# Substitutions in a minibinder against a Gordonia DinB-like protein

The target is a DinB-like domain-containing protein from Gordonia, possibly one domain of it. Its site combines helices, short strands and the neighboring loops. The binder is a 79-residue helical miniprotein.

Target sequence: MATDTKDWSVYAARRCDECGFDASAVDRDDIAAKVRVAANDWAGFLRDSEAGELRERPAPQVWSPLEYGVHVRDVIRLFTDRVGQMLTMDSPGFPGWDQEAAAAAARYNEQDPGIVAEEVAADGDRLGRVVDGLAAGDWDRVGARETRQFTVEFLLRYLLHDVMHHWHDVGGEI

Starting binder: QNFNMTKDEVINIFYSFVRTEPDASLEFSRQAMEIYVDDGDEDELTEVTREYFPDYFKDDADLEDFAERFAFIYFTSPL

Computed backbone of the complex, before any changes:
Amino acid sequence: MATDTKDWSVYAARRCDECGFDASAVDRDDIAAKVRVAANDWAGFLRDSEAGELRERPAPQVWSPLEYGVHVRDVIRLFTDRVGQMLTMDSPGFPGWDQEAAAAAARYNEQDPGIVAEEVAADGDRLGRVVDGLAAGDWDRVGARETRQFTVEFLLRYLLHDVMHHWHDVGGEI
Amino acid sequence: QNFNMTKDEVINIFYSFVRTEPDASLEFSRQAMEIYVDDGDEDELTEVTREYFPDYFKDDADLEDFAERFAFIYFTSPL
Repeated sequence: MATDTKDWSVYAARRCDECGFDASAVDRDDIAAKVRVAANDWAGFLRDSEAGELRERPAPQVWSPLEYGVHVRDVIRLFTDRVGQMLTMDSPGFPGWDQEAAAAAARYNEQDPGIVAEEVAADGDRLGRVVDGLAAGDWDRVGARETRQFTVEFLLRYLLHDVMHHWHDVGGEI
Repeated sequence: QNFNMTKDEVINIFYSFVRTEPDASLEFSRQAMEIYVDDGDEDELTEVTREYFPDYFKDDADLEDFAERFAFIYFTSPL
């Protein structure tokens, strides 16, 4: 689980010991398909699970499966926007994103699982289309956040790990 | 004159570096991530930062303040 004090971005470059997913091992040509499959798996999970079970937090400070699902939707949206800016702007700078504050402000656990499911699937397909459209040089375009500089490729691998890690958090197979 | 740099001042210098020196900034960022991934520490990143930014400062004390704060921010700000 990502927190203010833990930087999960290292798992764009190496296998995650907690969830087992290795974003660095995914071929560039497979990233769009992996995004779509992961988003559709999440959508199916949200659509087919009992709403009461989706909203149950295992502990007061641990997100429910629904909250993780809404987070996945928002990460896909944020990173799609950032990739879009990196493709059209010269080395854009990005603000930080506080996922705990976002979850509280949008009342993640009160959202409709069926609506979130449709949104995750649609957002995953949208990002998949962006990735499908990348020319060879686009993967190397850069952006920055504070002291971190990253390529489109790095950002997409970071996204893949975040989505797959939370899939593992809800019992999904990696 | 700037005895202690703010976070915004450090970030603005880094953004200028990224935009004006694309090859050097990519290599610097690759080295910074390598230090971080390989369980390096702020002192290692401070040393590398000093090597990439000496022409941005006339005063070694200002360079050192920048490099230390850059490394601190790097290790405490999640992506």

All structures and outcomes here are computed, and none is measured. Each step modifies the template, meaning the best design so far.

## I11V and L79I

On a quick pass, I11V with L79I is predicted to be binding-neutral, so the template stays. In binder helix 1, the shorter Val11 still touches target Glu146. At the binder's C-terminus, Leu79 lies against target Ser9, Arg145, Arg148, Phe150, Phe154 and Tyr158, whereas Ile79 keeps only Tyr158. A new hydrogen bond from binder Tyr15 to the target's Phe94 backbone may offset the loss.

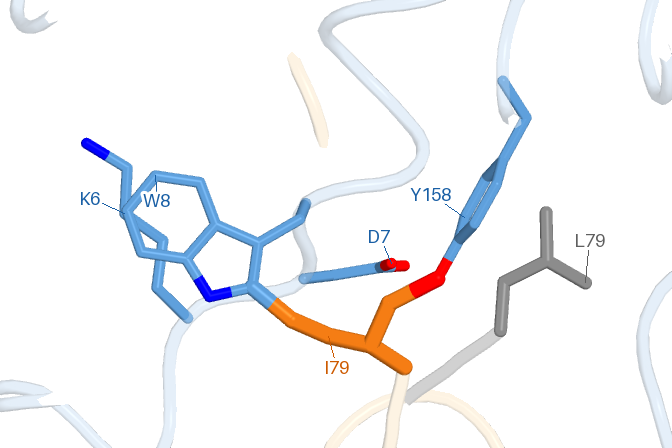
L79I near target Asp7, Trp8 and Tyr158, with the old binder overlaid on the new pose (old side chain gray, new orange, target residues blue). Only one of the repeated predictions is pictured each time, with dashes for its possible hydrogen bonds; a bond that most other predictions lack is treated as absent in the text.

## F70D and P78I

For F70D with P78I, the model expects binding to fall sharply and finds no reliable pose. In the template, helix 4's Phe70 rests on target Thr147, while Pro78 in the tail touches target Asp7 and hydrogen-bonds through its backbone to Arg145. Trading an aromatic ring for a charge plausibly spoils packing, though either substitution could be responsible.

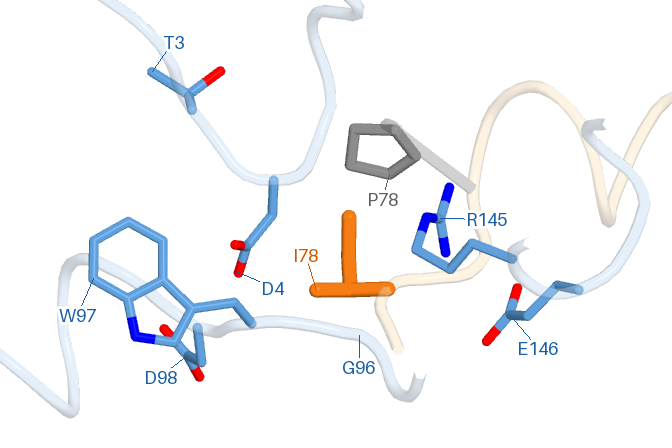
P78I overlaid on the template's pose, near target Trp97, Arg145 and Glu146.

## K7R and P78N

The K7R, P78N variant is predicted to engage the target less strongly than the template does. In binder helix 1, Arg7 preserves the salt bridge to target Glu146 but not lysine's packing. Asn78 keeps the backbone bond to target Arg145 but leaves Asp7. Binder Leu79 also loses target Arg145, and a new backbone bond from binder Ser77 to target Arg148 apparently cannot compensate.

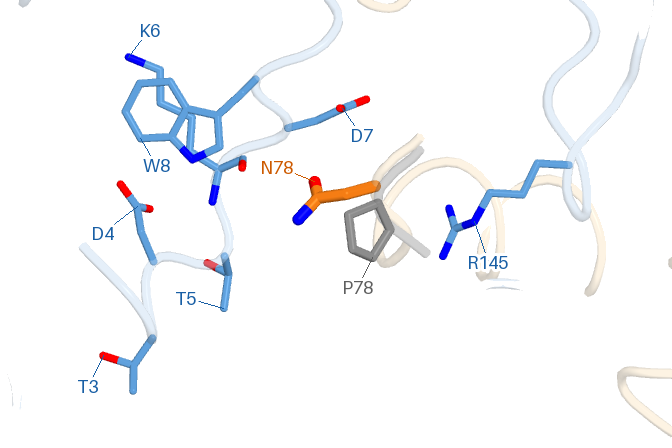
P78N beside target Lys6, Asp7, Trp8 and Arg145.

## F14Q, L26Y and Y74W

With F14Q, L26Y and Y74W, the predicted interaction is badly undermined, leaving no credible pose. The template's Phe14 (helix 1) and Tyr74 (helix 4) both cover target Thr147 and Arg148, and Phe14 also reaches Gln149. Its Leu26 (helix 2) only grazes target Val142 and Gln149. Glutamine may remove useful aromatic surface, or the larger rings may crowd the fit.

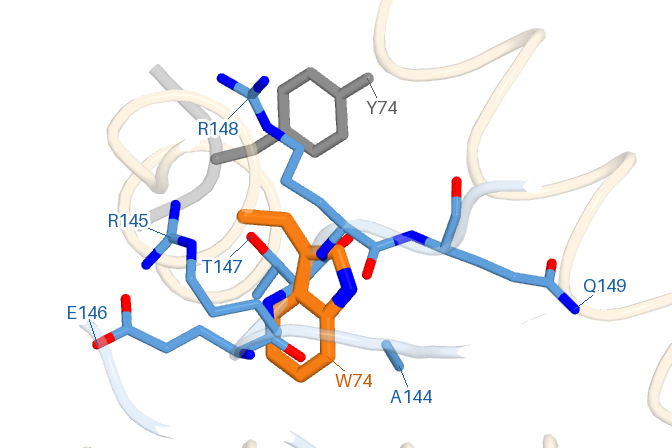
Y74W overlaid on the template's pose, along target Ala144 to Gln149.

## K7A and S25Q

A quick pass predicts that K7A with S25Q hurts binding greatly, and the binder cannot be placed with confidence. Alanine cannot form binder Lys7's salt bridge to target Glu146. In helix 2, glutamine may be too long to reproduce Ser25's hydrogen bond to target Gln149.

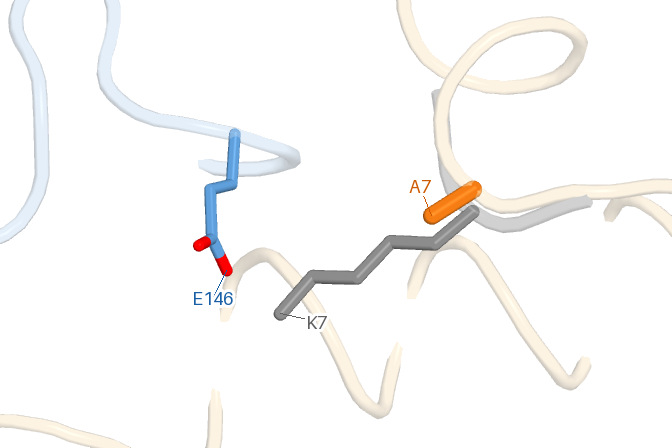
K7A overlaid on the template's pose, opposite target Glu146.

## S29G and D38Q

For S29G with D38Q, the model expects a steep drop in binding, with no dependable pose. Binder Ser29 both touches and hydrogen-bonds to target Gln149. Glycine removes the hydroxyl and may loosen helix 2. Asp38, on the same helix, has no persistent target contact in this template, but its share of the loss is unknown.

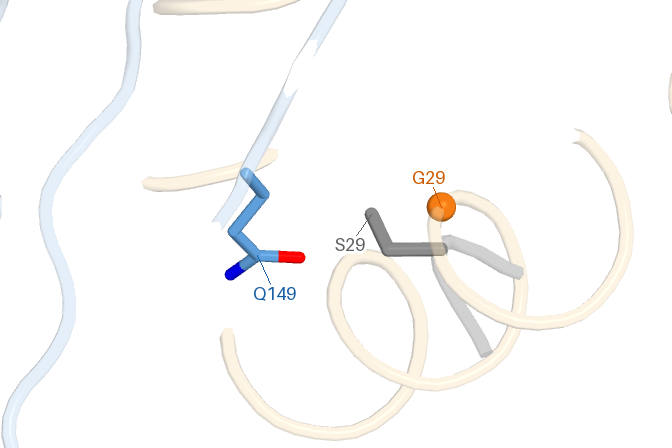
S29G overlaid on the template's pose, opposite target Gln149.

## L26V and F70Y

The L26V, F70Y variant is predicted to engage far less strongly than the template and has no convincing pose. Binder Leu26 is peripheral, and tyrosine retains the ring that binder Phe70 sets against target Thr147, so the contacts explain little. The added hydroxyl or altered packing within the binder could be responsible.

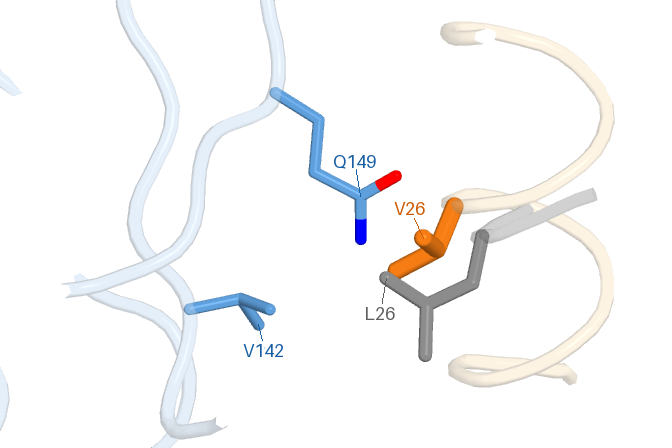
L26V overlaid on the template's pose, near target Val142 and Gln149.

## K7L and S25R

With K7L and S25R, the modelled interaction is severely weakened and the pose is uncertain. Leucine offers no charge to target Glu146, and arginine is much bulkier than the serine that bonds to target Gln149. These binder positions have now changed together twice, so their effects remain entangled.

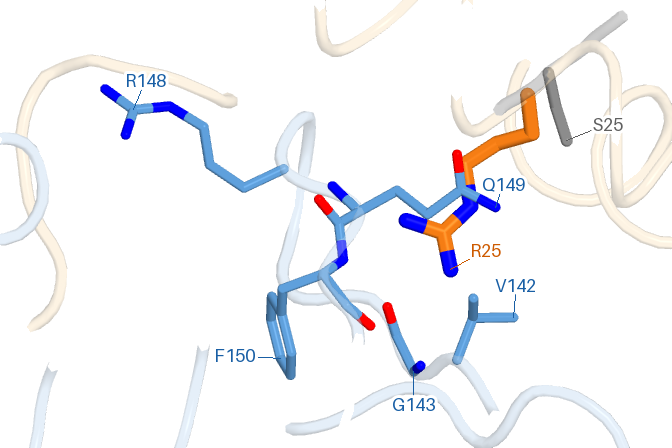
S25R overlaid on the template's pose, near target Val142, Arg148 and Gln149.

## Y15G and P78K

On a quick pass, Y15G with P78K is predicted to hurt binding heavily, with no trustworthy pose. In binder helix 1, Tyr15 lies against target Gly93, Ala144 and Glu146 and bonds to the Glu146 backbone. Glycine gives up that side chain and may destabilize the helix. Lysine replacing binder Pro78 could also be repelled by target Arg145.

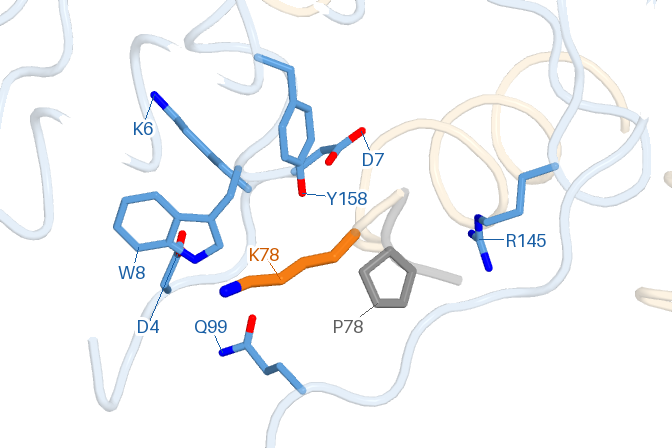
P78K among target Lys6, Asp7, Arg145 and Tyr158.

## M33F, P78G and L79I

For M33F, P78G and L79I together, the model expects binding to rise, and this variant becomes the template. In helix 2, Met33 touches only target Phe154, while Phe33 also reaches Ser9, Val10 and Ala13, suggesting that the ring fills this largely nonpolar patch better.

Gly78 gives up proline's contacts, but binder Ile79 takes over the backbone bond to target Arg145 and sits against Ser9, Arg148 and Tyr158. Glycine's flexibility may let the tail settle, although no substitution can be credited alone.

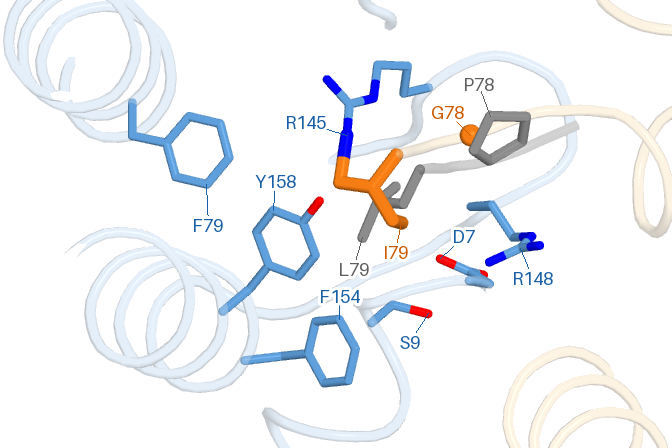
L79I and P78G near target Ser9, Arg145, Arg148 and Tyr158.

## I11V and Y15L

The I11V, Y15L variant is predicted to engage more strongly than the template, and replaces it. Binder Val11 stays against target Glu146. Leu15 retains only target Gly93, losing tyrosine's packing on Ala144 and Glu146 and its bonds to the Phe94 and Glu146 backbones. Binder Tyr36 gains a hydrogen bond to the target's Asp7 backbone, while binder Ile79 leaves Ser9 and Arg148. These mostly lost contacts do not explain the gain.

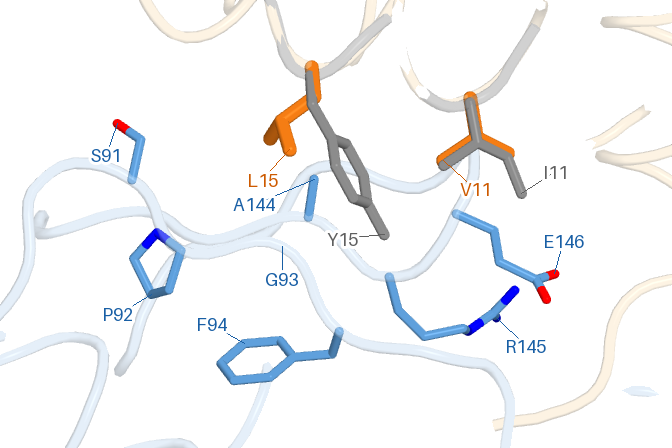
Y15L and I11V near target Gly93, Phe94, Ala144 and Glu146.

## Y36F, I73V and S77T

With Y36F, I73V and S77T, the predicted interaction is strongly undermined and the pose shifts. In helix 2, Phe36 loses tyrosine's hydrogen bond and packing at target Asp7. In helix 4, Val73 no longer holds target Thr147. In the tail, Thr77 loses serine's bond to target Glu146 and merely brushes Gly96 and Arg145. Binder Ile79 picks up target Phe150, but binder Phe33 loses Ser9. Together, these conservative changes seem to loosen several anchors.

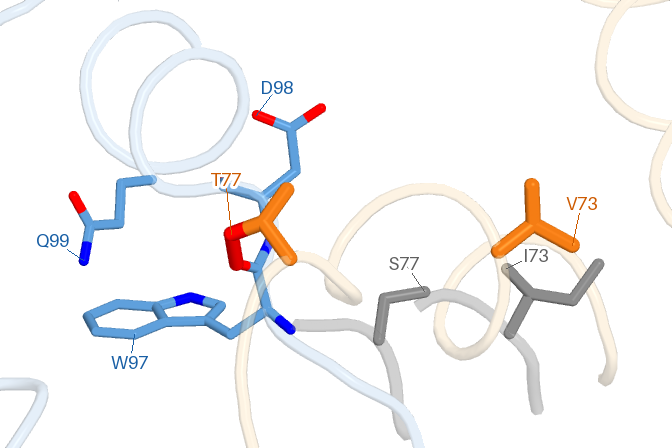
S77T and I73V near target Trp97, Asp98 and Gln99, with the old binder overlaid on the new pose.

## V11R and R19D

A quick pass predicts that V11R with R19D hurts binding severely, and no reliable pose emerges. Arginine at binder position 11 might pair with target Glu146, but may not fit where valine packs. Further along helix 1, aspartate reverses Arg19's charge and cannot donate its hydrogen bond to the target's Ser91 backbone.

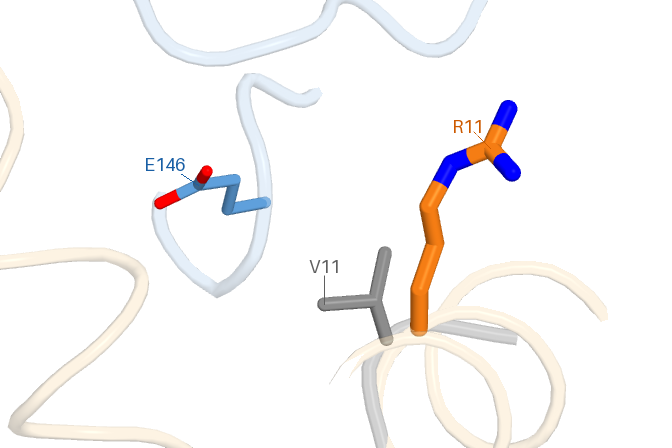
V11R overlaid on the template's pose, opposite target Glu146.

## V18I and V37A

For V18I with V37A, the model expects binding to rise, and both carry into the template. Ile18 in helix 1 still packs against target Gln149. Ala37 in helix 2 keeps target Val10 but drops the backbone bond to target Arg14, which now forms a salt bridge with binder Asp38. Binder Phe14 gains target Ala144, and binder Ile73 gains Glu146. The benefit may come from the helices seating more closely.

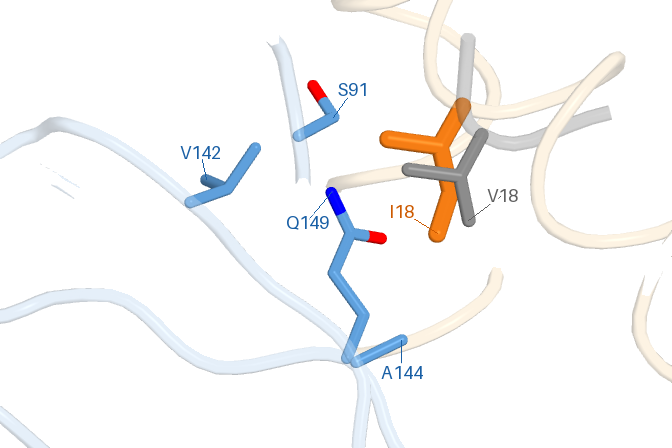
V18I near target Ser91, Val142, Ala144 and Gln149.

## F70D and Y74Q

The F70D, Y74Q variant is predicted to engage far less strongly than the template, with no credible pose, and is set aside. Both rings on binder helix 4 cover target Thr147, and Tyr74 also packs against Arg148 and bonds to both through its backbone. Polar replacements could keep those bonds in principle, so lost aromatic packing is a likely cause.

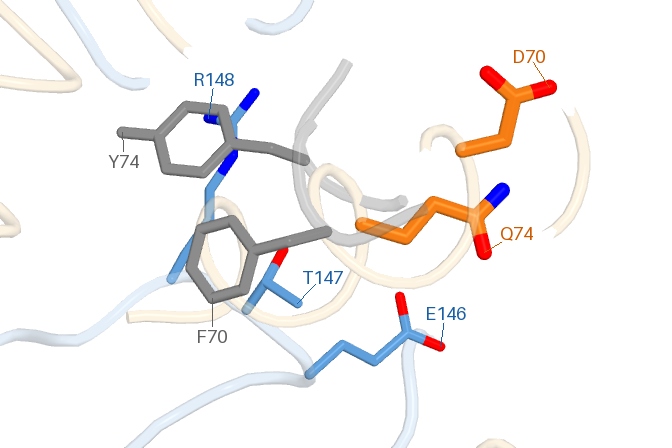
Y74Q and F70D overlaid on the template's pose, beside target Glu146, Thr147 and Arg148.

## The best design

The best design carries I11V, Y15L, V18I, M33F, V37A, P78G and L79I. It is predicted to bind far better than the start, with a confidently modelled interface.

Final binder: QNFNMTKDEVVNIFLSFIRTEPDASLEFSRQAFEIYADDGDEDELTEVTREYFPDYFKDDADLEDFAERFAFIYFTSGI

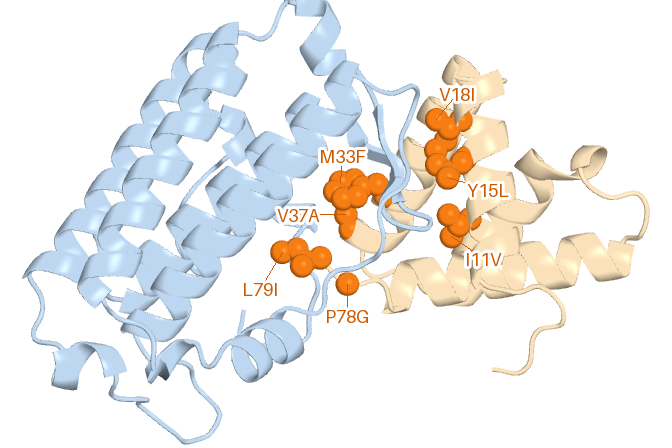
The final complex, with the target pale blue, the binder pale orange and side chains that differ from the start as orange spheres.

## What this target wants

The predictions favor a binder that grips the target's Ala144 to Gln149 segment. Binder Phe14, Phe70, Ile73 and Tyr74 surround target Thr147 with aromatic and aliphatic surface. Binder Lys7 and Ser77 supply charge and hydrogen bonding to target Glu146, while the small hydroxyl side chains Ser25 and Ser29 meet target Gln149. Along helix 1, aliphatic residues suit positions 11, 15 and 18, and Arg19 bonds to the target backbone at Asp90 and Ser91.

On helix 2, the favored set is aromatic Phe33 and Tyr36 near target Val10, a small Ala37, and acidic Asp38 facing target Arg14. In the tail, flexible Gly78 bonds through its backbone to target Arg145. Hydrophobic Ile79 ends up against target Phe79, Trp97 and Tyr158, with backbone bonds to Arg82 and Trp97.

The predictions disfavor combinations that replace the rings around target Thr147, enlarge binder Ser25, remove the positive charge at binder positions 7 or 19, or put glycine into the contacting helices. Every step changes several residues, so these preferences apply to combinations more firmly than to any single position.